Mutating a minibinder against a CENP-V/GFA domain-containing protein

The target was a CENP-V/GFA domain-containing protein from Vibrionales.

Target sequence: MVLGSCLCNAVQFKVTGDFKRIVNCHCNLCRKMNGAAFSTYVAVLQTDFELVTGDLSFCDVTENARKHFCGECGTPIFNSNPKYAGLNILHLGCLDLDLLGELKPDVNIYNESKVSWLENISGLPTFDKAIG

Starting binder sequence: SIRYSDLEDGIVYDFVLEGVRLRVRREDGDLYLWPSDPDATEEEIIKAQSAFYSENIDELFEAGALDDLFQ

All structures and binding outcomes here were predicted by computation, and none was measured.

The first candidate combined W34P, at a site in the binder's third strand with no steady target contact, and I57E, in its first helix, where isoleucine had touched target L87. The pair was a predicted loss for binding. No reliable bound structure emerged, but proline may have disturbed the strand, or glutamate may have suited its leucine neighbor poorly.

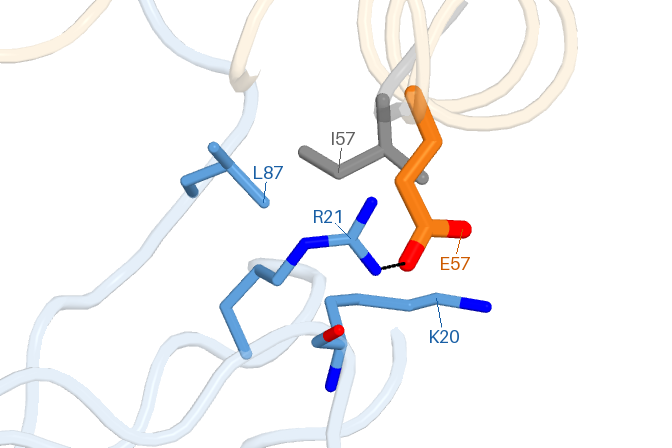
I57E near target K20, R21 and L87, with the old side chain gray, the new one orange and target residues blue. Throughout, dashed lines are the polar contacts of just the one model drawn; the discussion ignores those that don't recur across predictions.

Next came I46H, S50L and S54F in the first helix. I46 had touched target Q46, both serines had met target L45, and S50 had also touched target T47 and hydrogen-bonded to the target's G86 backbone. In silico, affinity declined sharply relative to the working design, still the starting sequence. The binder could not be placed confidently, perhaps because bulky replacements for the serines crowded the interface.

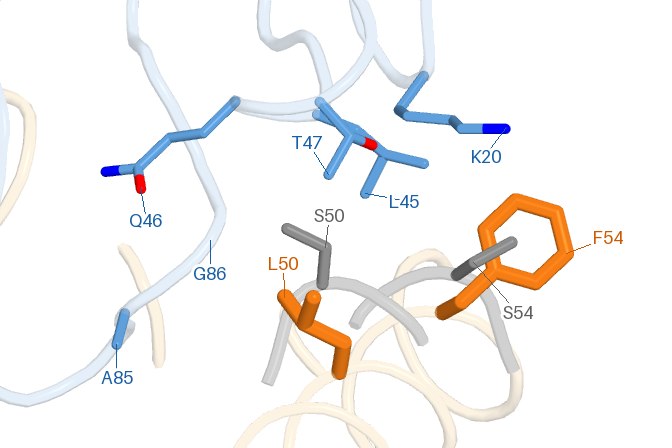
S50L and S54F near target L45, T47 and G86.

I46Y and K47R changed the isoleucine beside target Q46 and a lysine that grazed target T47. According to the prediction, they made the binder worse at holding the target. The new contacts were uncertain, leaving the cause open.

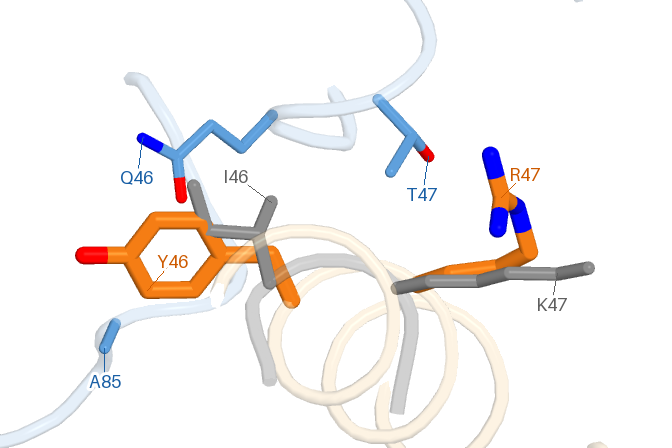
I46Y and K47R near target Q46 and T47.

I46T altered the same contact with target Q46, while D67S replaced a second-helix aspartate that brushed target Y110. Affinity was estimated to be close to that of the working design. T46 hydrogen-bonded to target Q46, and backbone hydrogen bonds linked S67 to target Y84 and Y110, and binder D68 to target Y84. These bonds may merely have replaced bonds to water. Neither mutation was kept.

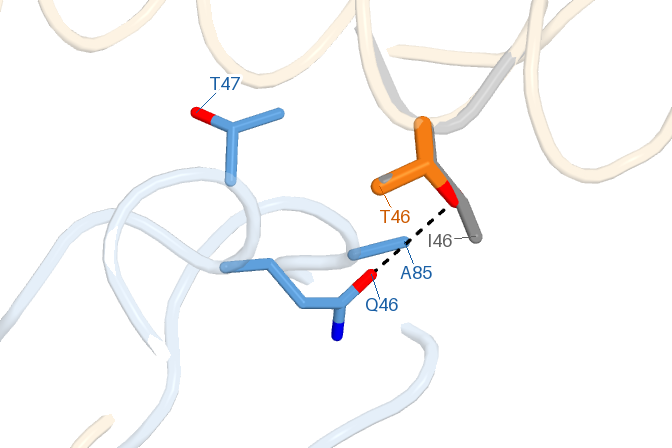
I46T near target Q46, T47 and A85.

Q49F and Y53Q changed first-helix residues that had rested on target A85 and on target G86 and L87, respectively. The variant showed essentially unchanged predicted binding and was set aside. Both replacements preserved those contacts, which may explain the tie, although Q53 added a hydrogen bond to the target's A85 backbone and binder F61 reached target V23 and V107.

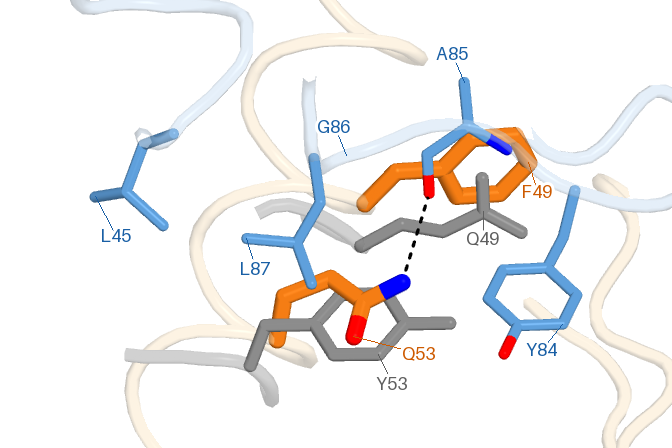
Y53Q and Q49F near target A85, G86 and L87.

Y53Q, facing target G86 and L87, returned with K47A, at the fringe near target T47, and F61L, where the first-helix phenylalanine had lain against target R21. With these installed, the candidate was expected to be a roughly equivalent binder, and it was not adopted. Q53 again bonded to the target's A85 backbone, and both it and binder L31 reached target Y84. L61 still met target R21, suggesting that this contact needed no ring.

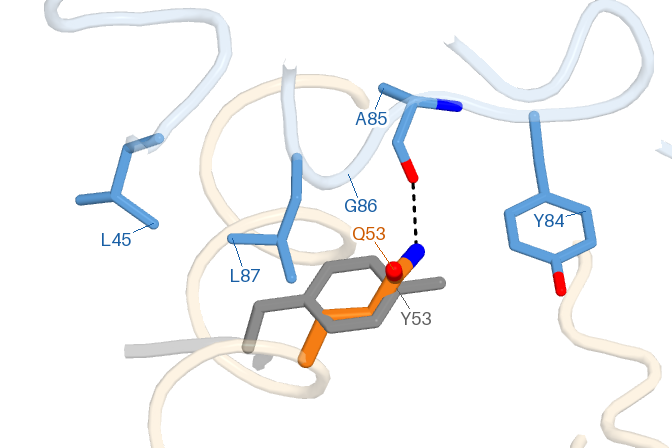
Y53Q near target Y84, A85, G86 and L87.

I46R, D58M and F70L replaced the neighbor of target Q46, the first-helix aspartate salt-bridged to target R21, and a second-helix ring nestled among target V23, Y41, I89 and I109. Together they were a large predicted loss for binding. No dependable complex was obtained. Removing a charge pair and underfilling a hydrophobic patch were both plausible causes.

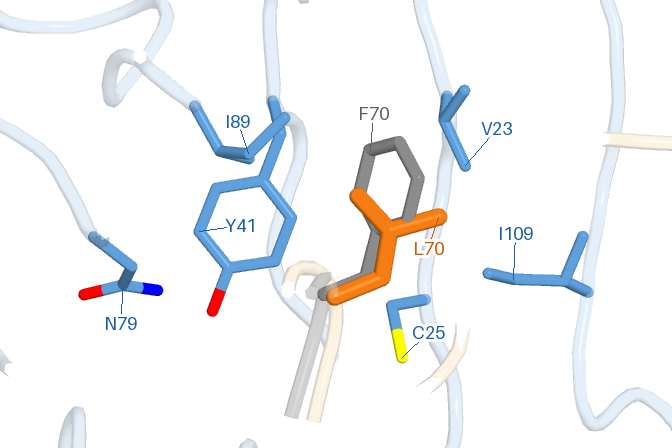
F70L near target V23, Y41, I89 and I109.

F61R, F70Y and Q71V changed the residues touching target R21, that hydrophobic patch and target Y110, respectively. Computed affinity declined relative to the working design. The binding geometry was unresolved, though R61 might have been repelled by target R21, and valine lacked the polar group of the terminal glutamine.

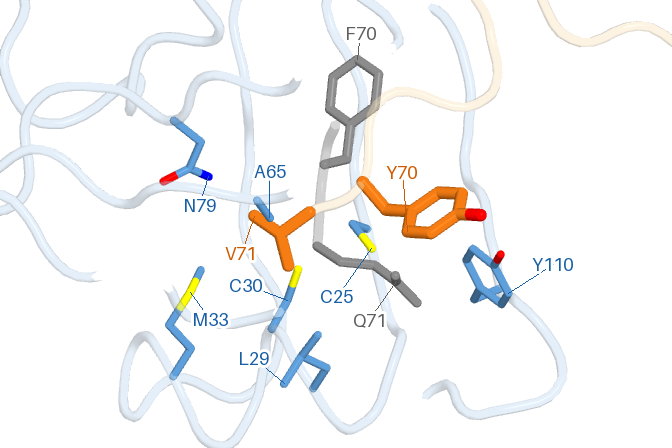
F70Y and Q71V near target C25, L29, N79 and Y110.

S50T and D58Y altered the serine bonded to the target's G86 backbone and the partner of target R21. The prediction made this candidate worse at holding the target. Its placement was uncertain, but tyrosine could not form the salt bridge, and threonine's extra methyl may have crowded a close contact.

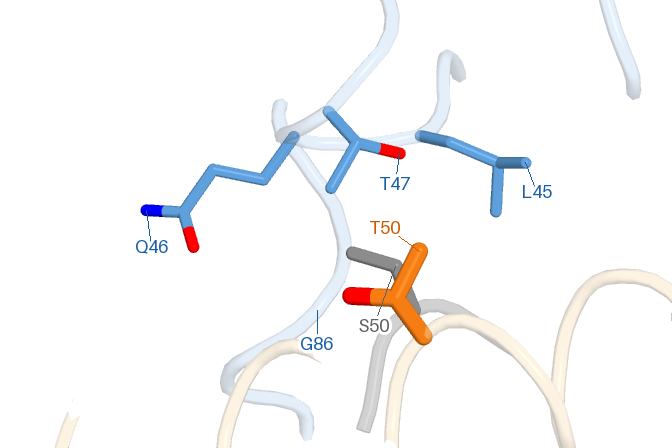
S50T near target L45, T47 and G86.

D58Y was then paired with F70G, changing both the partner of target R21 and the ring on the hydrophobic patch. Affinity was estimated to be far lower than that of the working design. No trustworthy contacts emerged, although glycine presumably left the patch uncovered and may have loosened the second helix.

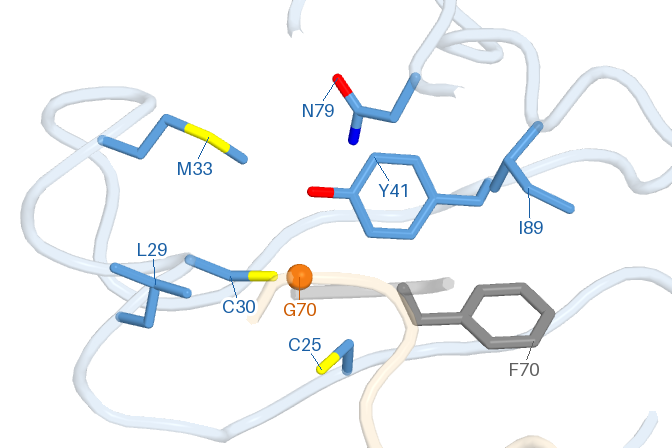
F70G near target C25, Y41 and I89.

S54D and F70Y replaced the serine against target L45 and the phenylalanine on the patch. The variant showed better predicted binding and became the working design. D54 still touched target L45 and gained a salt bridge to target K20, while Y70 kept the old ring's contacts. Binder F61 also reached target V23 and V107, and binder D68 hydrogen-bonded to target N64. The new charge pair was a likely contributor, though neither mutation was tested alone.

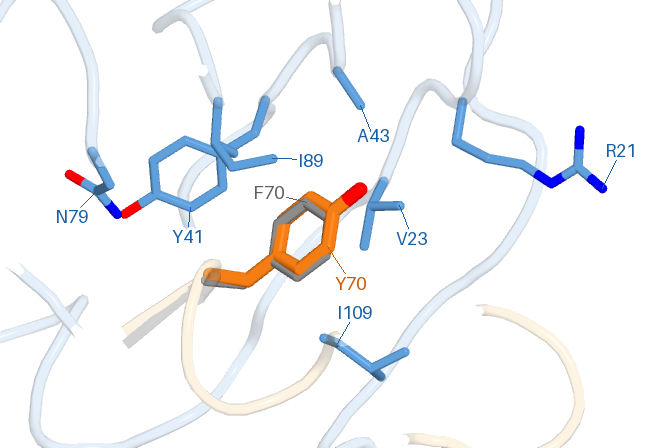
F70Y near target V23, Y41, I89 and I109.

F61W enlarged the ring against target R21, V23 and V107, and D68A replaced the second-helix aspartate bonded to target N64. With both installed, the candidate was expected to be an inferior binder. W61 kept the same partners, but A68 lost the hydrogen bond and binder I57 left target L87. Either loss could have mattered.

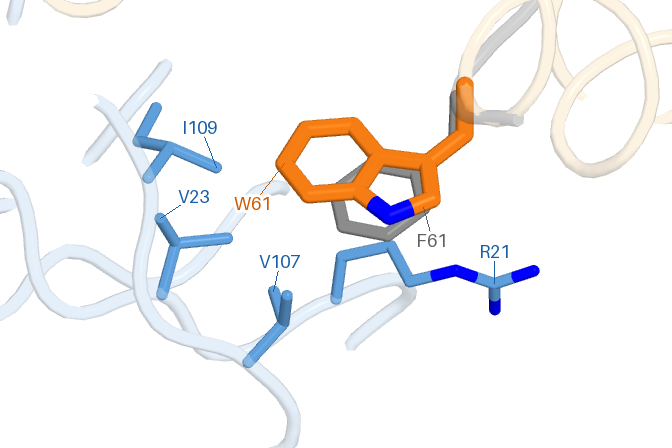
F61W near target R21, V23 and V107.

L69I and Q71R changed the binder's C-terminal end. L69 had touched target S80, N81 and I89, and Q71 target Y110, with backbone hydrogen bonds to target N79 and K67, respectively. The pair was a computed loss for binding. I69 now lay against target Y84, L87 and I89, while R71 touched target C27 and bonded to target Y110. Both backbone bonds vanished, and binder I57 and L66 left target L87, suggesting a shift that cost more than it gained.

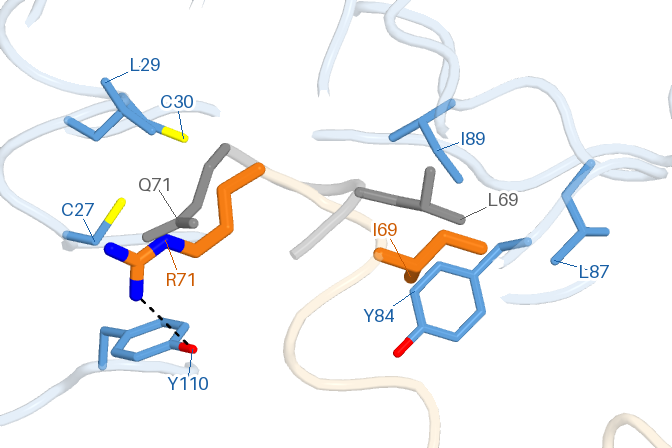
Q71R and L69I near target C27, Y84, L87, I89 and Y110.

D58E lengthened the partner of target R21, and L66Y replaced a second-helix leucine resting on target L87. In silico, affinity fell steeply relative to the working design. No convincing bound arrangement was found. The salt bridge may have required aspartate's shorter reach, or tyrosine may have been too bulky.

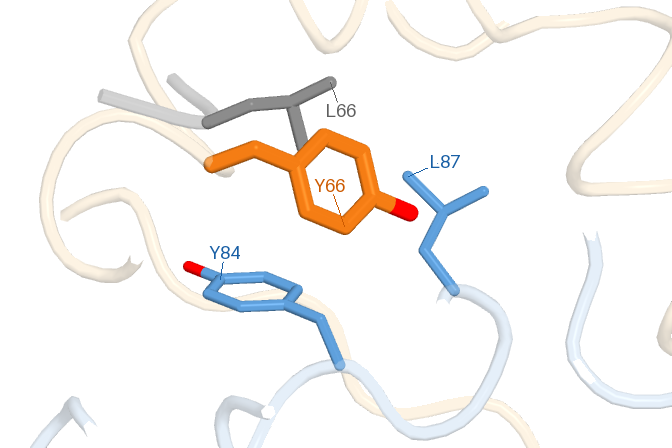
L66Y near target Y84 and L87.

Y53F removed the hydroxyl from the ring on target G86 and L87, and F61W again enlarged the ring against target R21, V23 and V107. According to the prediction, they made the binder better at holding the target, and both were carried forward. F53 kept its contacts and, along with binder L31, gained target Y84, while W61 lost target V23. Since F61W had also appeared in a losing candidate, more hydrophobic packing at position 53 seemed the likelier explanation, though it was not isolated.

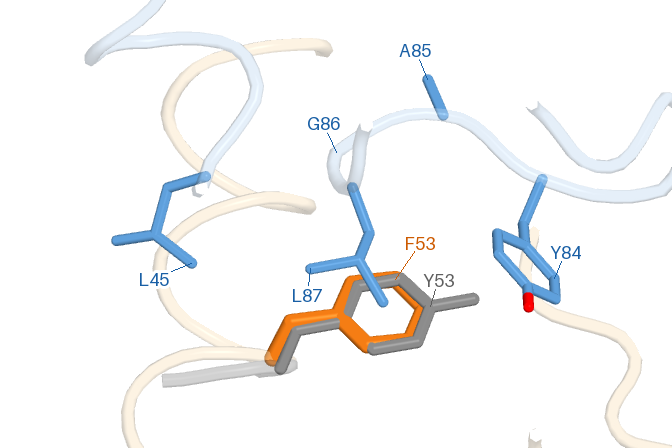
Y53F near target Y84, G86 and L87.

Q49A, W61L and Y70F trimmed a glutamine bonded to the target's A85 backbone, the tryptophan against target R21 and V107, and the tyrosine on the patch, which by then included target C25. Affinity was estimated to be higher than that of the working design, and all three were kept. A49 still touched target A85, L61 target R21 and F70 the patch, while binder I57 gained target K20. Hydrogen bonds to target A85 and Y41 disappeared, as did the target V107 contact, so the contacts did not readily explain the gain.

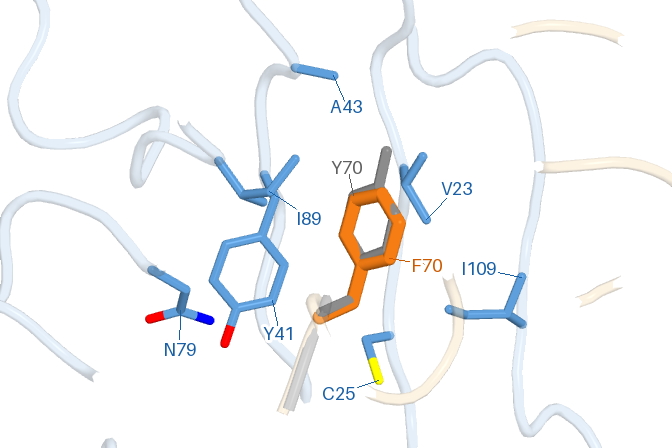
Y70F near target V23, C25, Y41, I89 and I109.

That candidate was the best overall, with far better predicted binding than the start and a confidently modelled interface. Its net mutations were Q49A, Y53F, S54D and F61L.

Final binder sequence: SIRYSDLEDGIVYDFVLEGVRLRVRREDGDLYLWPSDPDATEEEIIKAASAFFDENIDELLEAGALDDLFQ

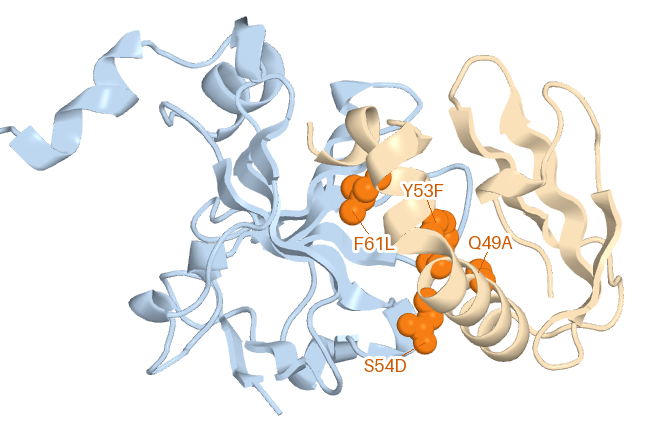
The final complex, with the target pale blue, the binder pale orange and side chains that differ from the start as orange spheres.

Along the binder's first helix, the predictions favored aspartates at 54 and 58 facing target K20 and R21, a small serine at 50 bonded to the target backbone, phenylalanine at 53 against target Y84, G86 and L87, and hydrophobic I57. Alanine sufficed at 49 and leucine at 61. Toward the C-terminus, they favored leucines at 66 and 69, hydrogen-bonding D68 and Q71, and an aromatic ring at 70 on target V23, C25, Y41, I89 and I109.

Because mutations always came in groups, individual blame remained tentative. The predictions nonetheless argued against replacing binder D58 or Q71, removing the ring at 70, adding bulk at 46, 50 or 66, and placing a ring at 54 or a charge at 57 or 61.